The starting design is a 115-residue nanobody set against prolyl aminopeptidase from Bacillales.

Target sequence: MNWEKCSIQTERGYFEYFKKGKGSALCVTHLYSAYDERGNTFANPFTSHYSVYLVNLKGCGGSDRAKVKSEYGMLESIKDLEAIRKSLQIERWGFAGHSTGGMLALTYAIEYPAALTKIIAGGTCASKEYIQNPKSIYCKGNMNFRRISEIMNALNSPERPRTKDKRLVLNGQ

Starting nanobody: QVQLVESGGGLVQAGGSLRLSCAASGFTVSDYTIAWYRQAPGKEREWVAAIRFGDGDTKYADSVKGRFTISRDNAKNTVYLQMNSLKPEDTAVYYCYVYYGRAYWGQGTQVTVSA

Predicted starting complex, target first:
Amino acid sequence: MNWEKCSIQTERGYFEYFKKGKGSALCVTHLYSAYDERGNTFANPFTSHYSVYLVNLKGCGGSDRAKVKSEYGMLESIKDLEAIRKSLQIERWGFAGHSTGGMLALTYAIEYPAALTKIIAGGTCASKEYIQNPKSIYCKGNMNFRRISEIMNALNSPERPRTKDKRLVLNGQ
Amino acid sequence: QVQLVESGGGLVQAGGSLRLSCAASGFTVSDYTIAWYRQAPGKEREWVAAIRFGDGDTKYADSVKGRFTISRDNAKNTVYLQMNSLKPEDTAVYYCYVYYGRAYWGQGTQVTVSA
């Protein structure tokens, strides 16, 4: 069954997302892919227990494009997700991601822990685990900050394009 | 510099029509999603309509669907909001909006619908 195509205007831009399933709200996204009505192999299994919001970030699909490269960055993307959550009037949601989506999950939990019921990183792990204390999930110790720096450095490597044009090509459909 | 200038507001009786204009400068309107918001006294600003970059696909808040039409004139770099079948609850200051590196708002234009 196809995902429902949706959109939302926020004070940080206009975003396209796809919705499927019933239950607690769960946001799914990652930095470099555009989603469509077919959903996504990572996101599809969550639809049996969650109301899943599969979000196209800036530069993807029918979501607004960035004026400057920094708008595609991980922290700016988390601010965009917060604007989406608030405009949808969702008090708290879970977040799930793998690959670059997993890096977003860690950053989201560090920056806006009160917005999250849980994070699911690195694939299809059991999704009922709650982040009961946001500070315990992101210890301010060197591991979380070092890990975030490593993720950001990997995204900025010479072999991984940093231009918005790469995202636009991916979502030209 | 990015600027948005709204015009066309005024006083109209219920059932009447108004057309708002949003003249943009500093960017090309077809390259960015342009939206209208409105704010009634004592209420939070709320989204009304949007016209998407590129293809010009339009979306509307449920409260205005079928009555309001957003459109774009690329030659004039201007976005319009045609408001038909106006109701007293449509009374508000109407703002044009674009996200161009950051949020930009026009100064607003007052629409007042009398019973």

Numbering runs sequentially along each chain, not by an antibody scheme. All structures and binding effects here are computed predictions, not laboratory measurements.

The binder's Ala35, Tyr37 and Trp47 surround the target's Gln9, while its Thr33, Ala50 and Arg52 meet target Tyr14. CDR2 reaches the target loop around Asp64, and CDR3 covers target Glu11 and Arg12. Each candidate is built on the template, the best design so far, and compared with it.

## Candidate 1

Tryptophan goes in place of Phe53, a CDR2 residue resting on the target's Ser63, Asp64 and Arg65. Predicted affinity rises, and this becomes the template. Trp53 still lies against Asp64 and Arg65 and adds a hydrogen bond to the Ser63 backbone. A broad ring carrying a donor probably suits this polar loop.

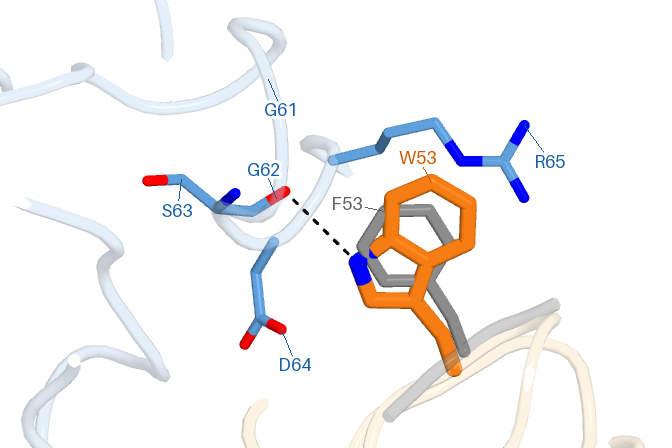
Tryptophan (orange) in place of Phe53 (gray), beside target Ser63, Asp64 and Arg65 (blue). These views use one predicted model apiece and draw its polar contacts as dashes; the text goes by what most predictions agree on, which may be fewer bonds.

## Candidate 2

This candidate has asparagine in place of Thr33 in CDR1 and alanine in place of Thr58 in CDR2. Thr33 touches target Tyr14 and hydrogen-bonds to Asp64; Thr58 has no lasting contact. The predicted loss is large. No reliable pose emerges, and the two effects cannot be separated.

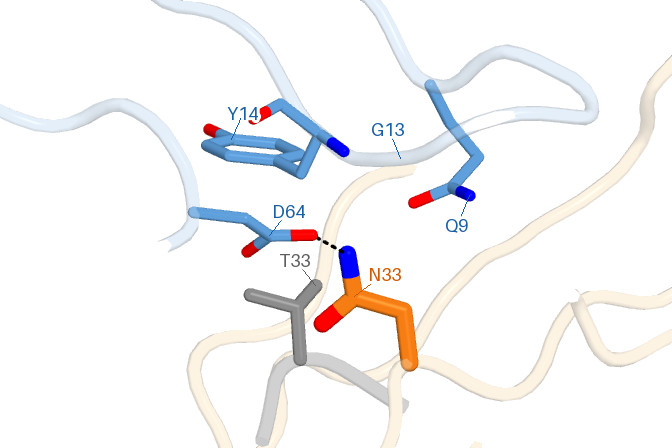
Asparagine in place of Thr33, near target Tyr14 and Asp64.

## Candidate 3

In CDR3, tryptophan stands in place of Tyr97, which leans on target Glu11 and hydrogen-bonds to the Thr10 and Glu11 backbone. This is predicted to weaken binding greatly. The complex cannot be placed with confidence; the wider ring may not fit.

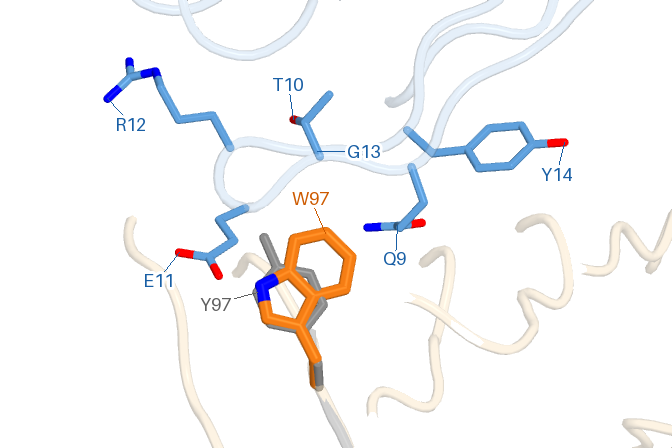
Tryptophan in place of Tyr97, overlaid on the template's pose near target Thr10 and Glu11.

## Candidate 4

The replacements are glutamine in place of Lys59, which touches target Ser7 from CDR2, and histidine in place of Tyr99, which spans target Glu11, Arg12, Gly13 and Lys58 from CDR3. Predicted affinity falls steeply. The pose is uncertain, though either shorter side chain could leave target surface uncovered.

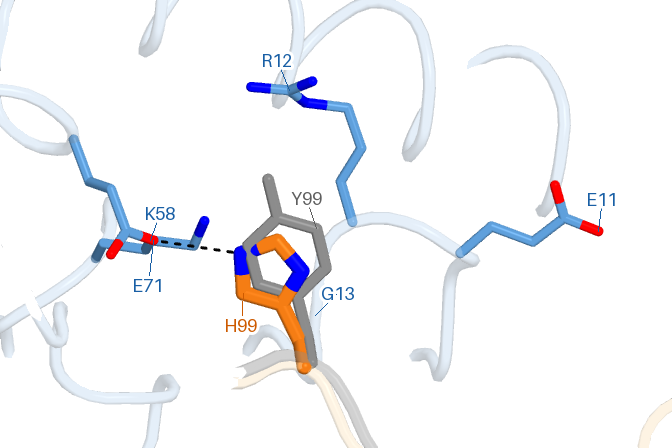
Histidine in place of Tyr99, near target Glu11, Arg12 and Lys58.

## Candidate 5

Leucine goes in place of Gly101, a CDR3 residue grazing target Lys67 and Glu71. The replacement is expected to reduce affinity. Leu101 reaches target Val68 and binder Asp31 gains a salt bridge to target Arg65, but binder Lys59 leaves target Ser7. Perhaps the added bulk shifts the whole nanobody.

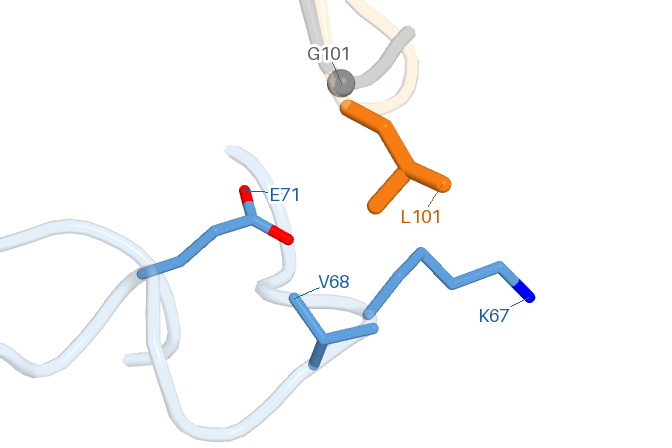
Leucine in place of Gly101, near target Lys67, Val68 and Glu71.

## Candidate 6

Here glutamate is in place of Asp31, which brushes target Arg65 from CDR1, and arginine is in place of Trp53, which lies along target Ser63 to Arg65. The pair is predicted to diminish binding severely. No dependable pose results, although repulsion between binder Arg53 and target Arg65 is plausible.

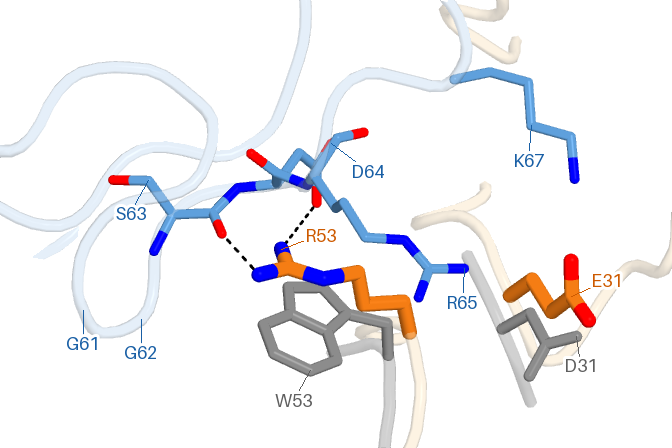
Arginine in place of Trp53 and glutamate in place of Asp31, near target Ser63, Arg65 and Lys67.

## Candidate 7

Threonine sits in place of Ala35, the CDR1 residue against target Gln9. A large predicted loss follows. The binder's placement becomes doubtful, suggesting little room for even a small branched side chain.

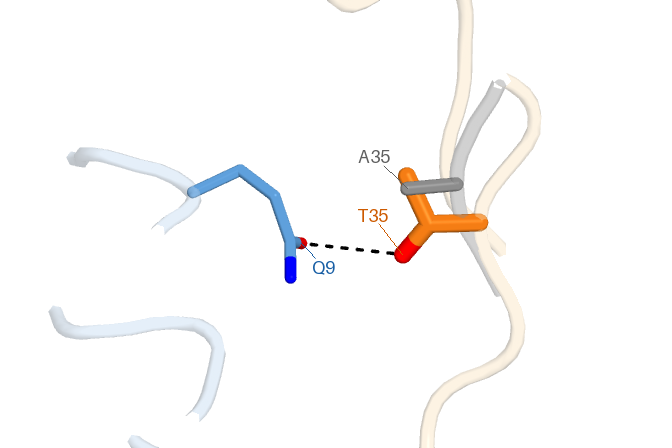
Threonine in place of Ala35, beside target Gln9.

## Candidate 8

CDR3 takes arginine in place of Tyr99, which covers target Glu11 to Gly13 and Lys58, and glutamine in place of Tyr100, which touches and hydrogen-bonds to target Lys67. Predicted affinity falls. Arg99 bonds to the target's Glu11 and Arg12 backbone but brings positive charge close to Arg12 and Lys58. Gln100 finds no stable partner, and binder Tyr97 and Trp105 stop pressing on target Glu11. Repulsion and lost aromatic packing may both contribute.

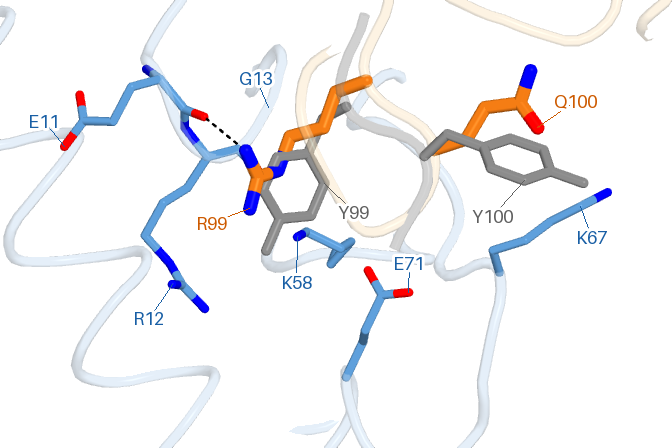
Arginine in place of Tyr99 and glutamine in place of Tyr100, near target Arg12, Lys58 and Lys67.

## Candidate 9

CDR1 takes glutamate in place of Asp31 and valine in place of Tyr32; the old residues only skim target Arg65 and Lys67, respectively. Together they are expected to enhance affinity, and both enter the template. Glu31 makes a backbone hydrogen bond with Lys67, which Val32 touches lightly, and binder Lys59 bonds to the target's Ser7 backbone. The loop may settle better, though neither replacement can be credited alone.

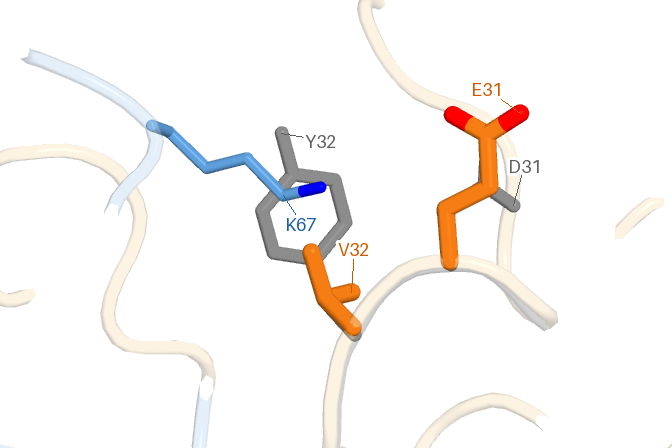
Glutamate in place of Asp31 and valine in place of Tyr32, near target Lys67.

## Candidate 10

Tyrosine goes in place of Ala35, next to target Gln9. Predicted affinity falls sharply. There is no trustworthy pose, and, as with threonine, crowding is the likely cause.

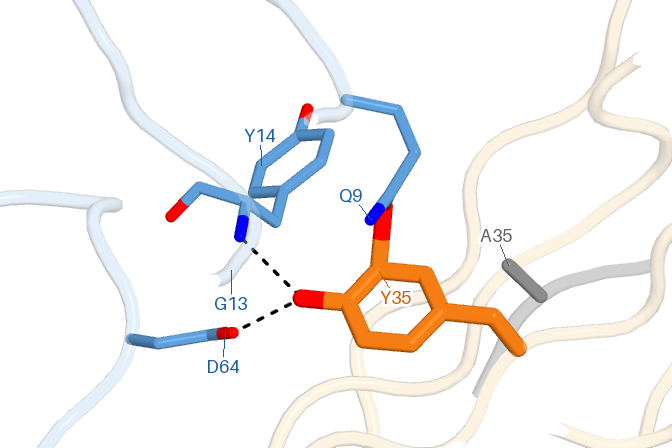
Tyrosine in place of Ala35, near target Gln9 and Tyr14.

## Candidate 11

This candidate carries glutamate in place of Asp57, a CDR2 residue without a regular partner, and methionine in place of Tyr97, which touches target Glu11 and bonds to its backbone. The result is a predicted gain, making this the template. Glu57 just reaches target Tyr14, and Met97 packs against Glu11 without the hydrogen bond. Binder Tyr99 now bonds to target Arg12 and touches Glu71. Flexible methionine may let CDR3 settle, but Glu57 could also contribute.

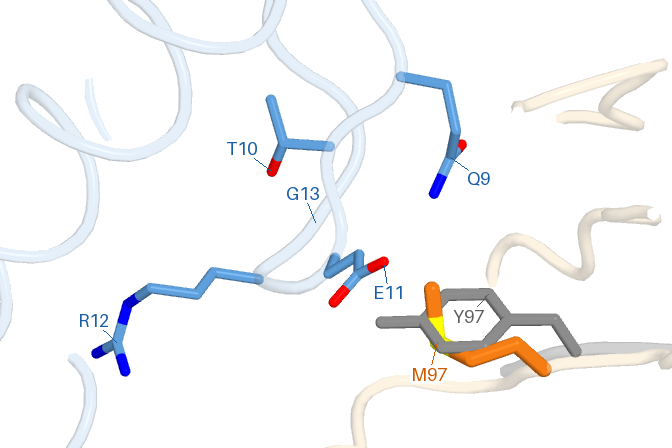
Methionine in place of Tyr97, near target Thr10, Glu11 and Arg12.

## Candidate 12

Asparagine in place of Thr33, which contacts target Tyr14 and Asp64, accompanies tyrosine in place of Trp53, which contacts target Ser63 to Arg65. They are expected to reduce affinity greatly. Asn33 preserves threonine's contacts, whereas Tyr53 loses the Ser63 hydrogen bond and hardly meets the loop. Binder Ala50 and Lys59 also lose packing on target Tyr14 and Ser7, respectively. The smaller ring is a suspect, but Asn33 is not cleared.

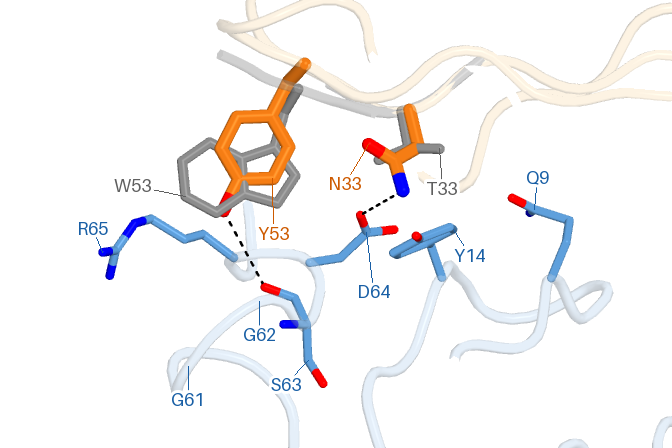
Tyrosine in place of Trp53 and asparagine in place of Thr33, near target Tyr14, Ser63 and Asp64.

## Candidate 13

Tryptophan stands in place of Tyr99, which bonds to target Arg12 and touches Glu71. Predicted affinity is essentially unchanged, so the template stays. Trp99 covers target Glu11 to Gly13 and bonds to Glu71, while binder Gly101 loses its backbone bond to Glu71 and Val32 leaves target Lys67. The exchanges appear to cancel.

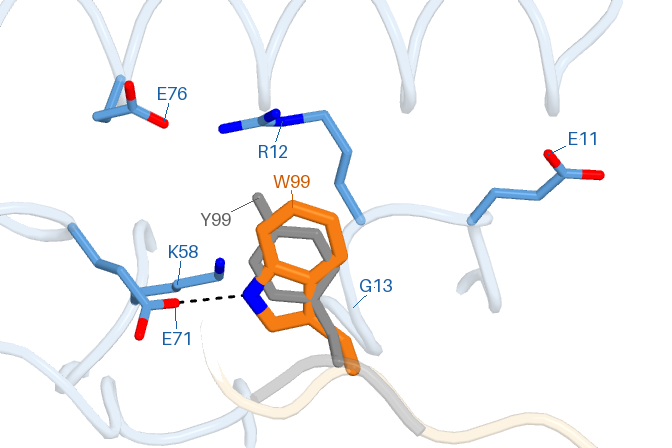
Tryptophan in place of Tyr99, near target Glu11, Arg12 and Glu71.

## Candidate 14

Asparagine goes in place of Thr33, partner of target Tyr14 and Asp64, with glycine in place of Arg102, a CDR3 residue lacking consistent contact. This is predicted to weaken binding substantially. The pose is unresolved. Asn33 has accompanied large predicted losses with different partners, which implicates it without isolating it.

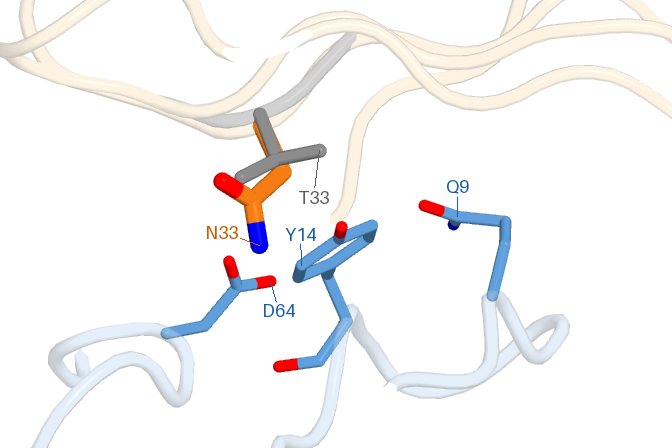
Asparagine in place of Thr33, overlaid on the template's pose near target Tyr14 and Asp64.

## Candidate 15

Threonine in place of Arg52 joins tryptophan in place of Tyr99. From CDR2, Arg52 touches target Tyr14 and Gly62 and bonds to the Gly62 backbone; Tyr99 meets target Arg12 and Glu71. The combination is predicted to diminish binding. Trp99 again bonds to Glu71. Thr52 keeps only Tyr14, and binder Ala50 loses target Gln9 and Tyr14. Since Trp99 alone made little difference, losing arginine's reach probably explains the decline.

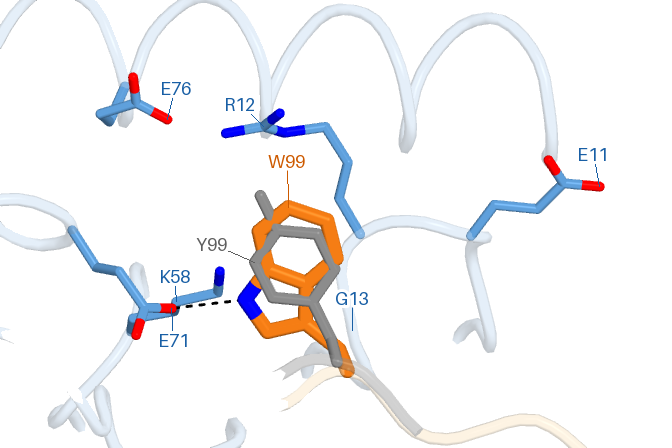
Tryptophan in place of Tyr99, near target Arg12, Lys58 and Glu71.

## Candidate 16

Valine goes in place of Ile34, a CDR1 residue with no sustained target contact, and arginine in place of Trp53, which rests along target Ser63 to Arg65. Predicted affinity falls a long way. Val34 also stays clear of the target. Arg53 keeps the Ser63 backbone bond but leaves Asp64 and sits near the like-charged Arg65. Binder Glu31 and Val32 release target Lys67, and Arg52 loses its bond to target Gly62. The hydrogen bond alone seems unable to offset repulsion and lost packing, though Val34 may share the cost.

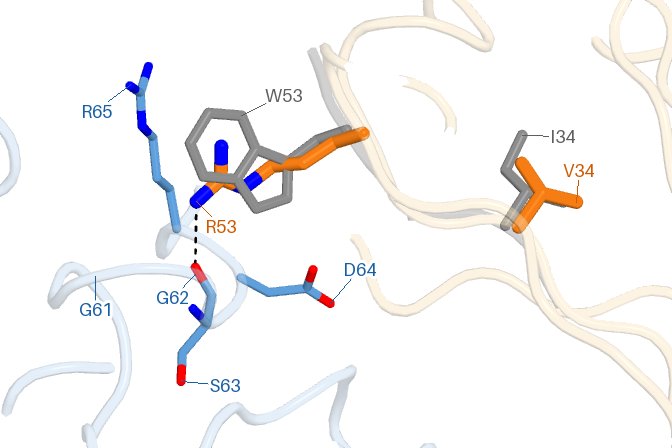
Arginine in place of Trp53 and valine in place of Ile34, near target Ser63, Asp64 and Arg65.

## What the predictions favor

Candidate 11 is the best design, carrying Glu31, Val32, Trp53, Glu57 and Met97. Its interface is confidently modelled, and its predicted affinity is far above the starting design's.

Final nanobody: QVQLVESGGGLVQAGGSLRLSCAASGFTVSEVTIAWYRQAPGKEREWVAAIRWGDGETKYADSVKGRFTISRDNAKNTVYLQMNSLKPEDTAVYYCMVYYGRAYWGQGTQVTVSA

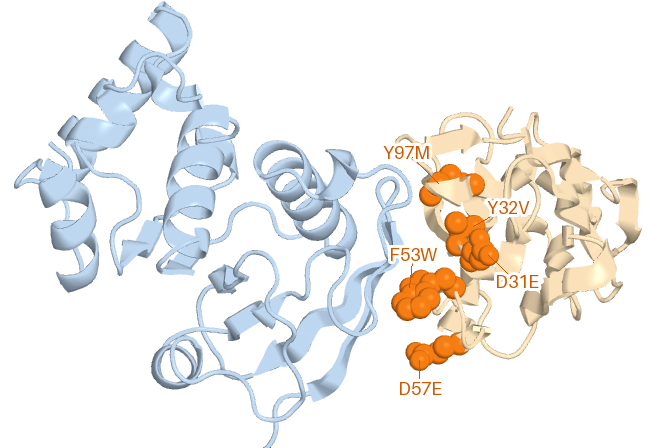
The whole final complex, with the target pale blue, the binder pale orange and side chains differing from the start as orange spheres.

Along the target's Gly62 to Arg65 loop, the predictions favor binder Trp53, for its breadth and hydrogen bond, and the long Arg52. Against target Gln9 they favor a tiny Ala35, and between target Tyr14 and Asp64, keeping Thr33.

Target Glu11 is held by binder Met97 and framework Tyr37, Trp105 and Arg45, the last through a salt bridge. Near target Arg12 and Glu71, the predictions favor tyrosine or tryptophan at binder position 99 and glycine at 101. Binder Glu31, Val32 and Tyr100 meet target Lys67, and Lys59 holds target Ser7.

The clearest things to avoid are added bulk at binder positions 35 and 101, tryptophan at 97 and a short side chain at 52. On evidence from paired replacements only, the predictions also disfavor asparagine at 33, tyrosine at 53, histidine at 99, and arginine at 53 or 99, where the target already presents positive charge.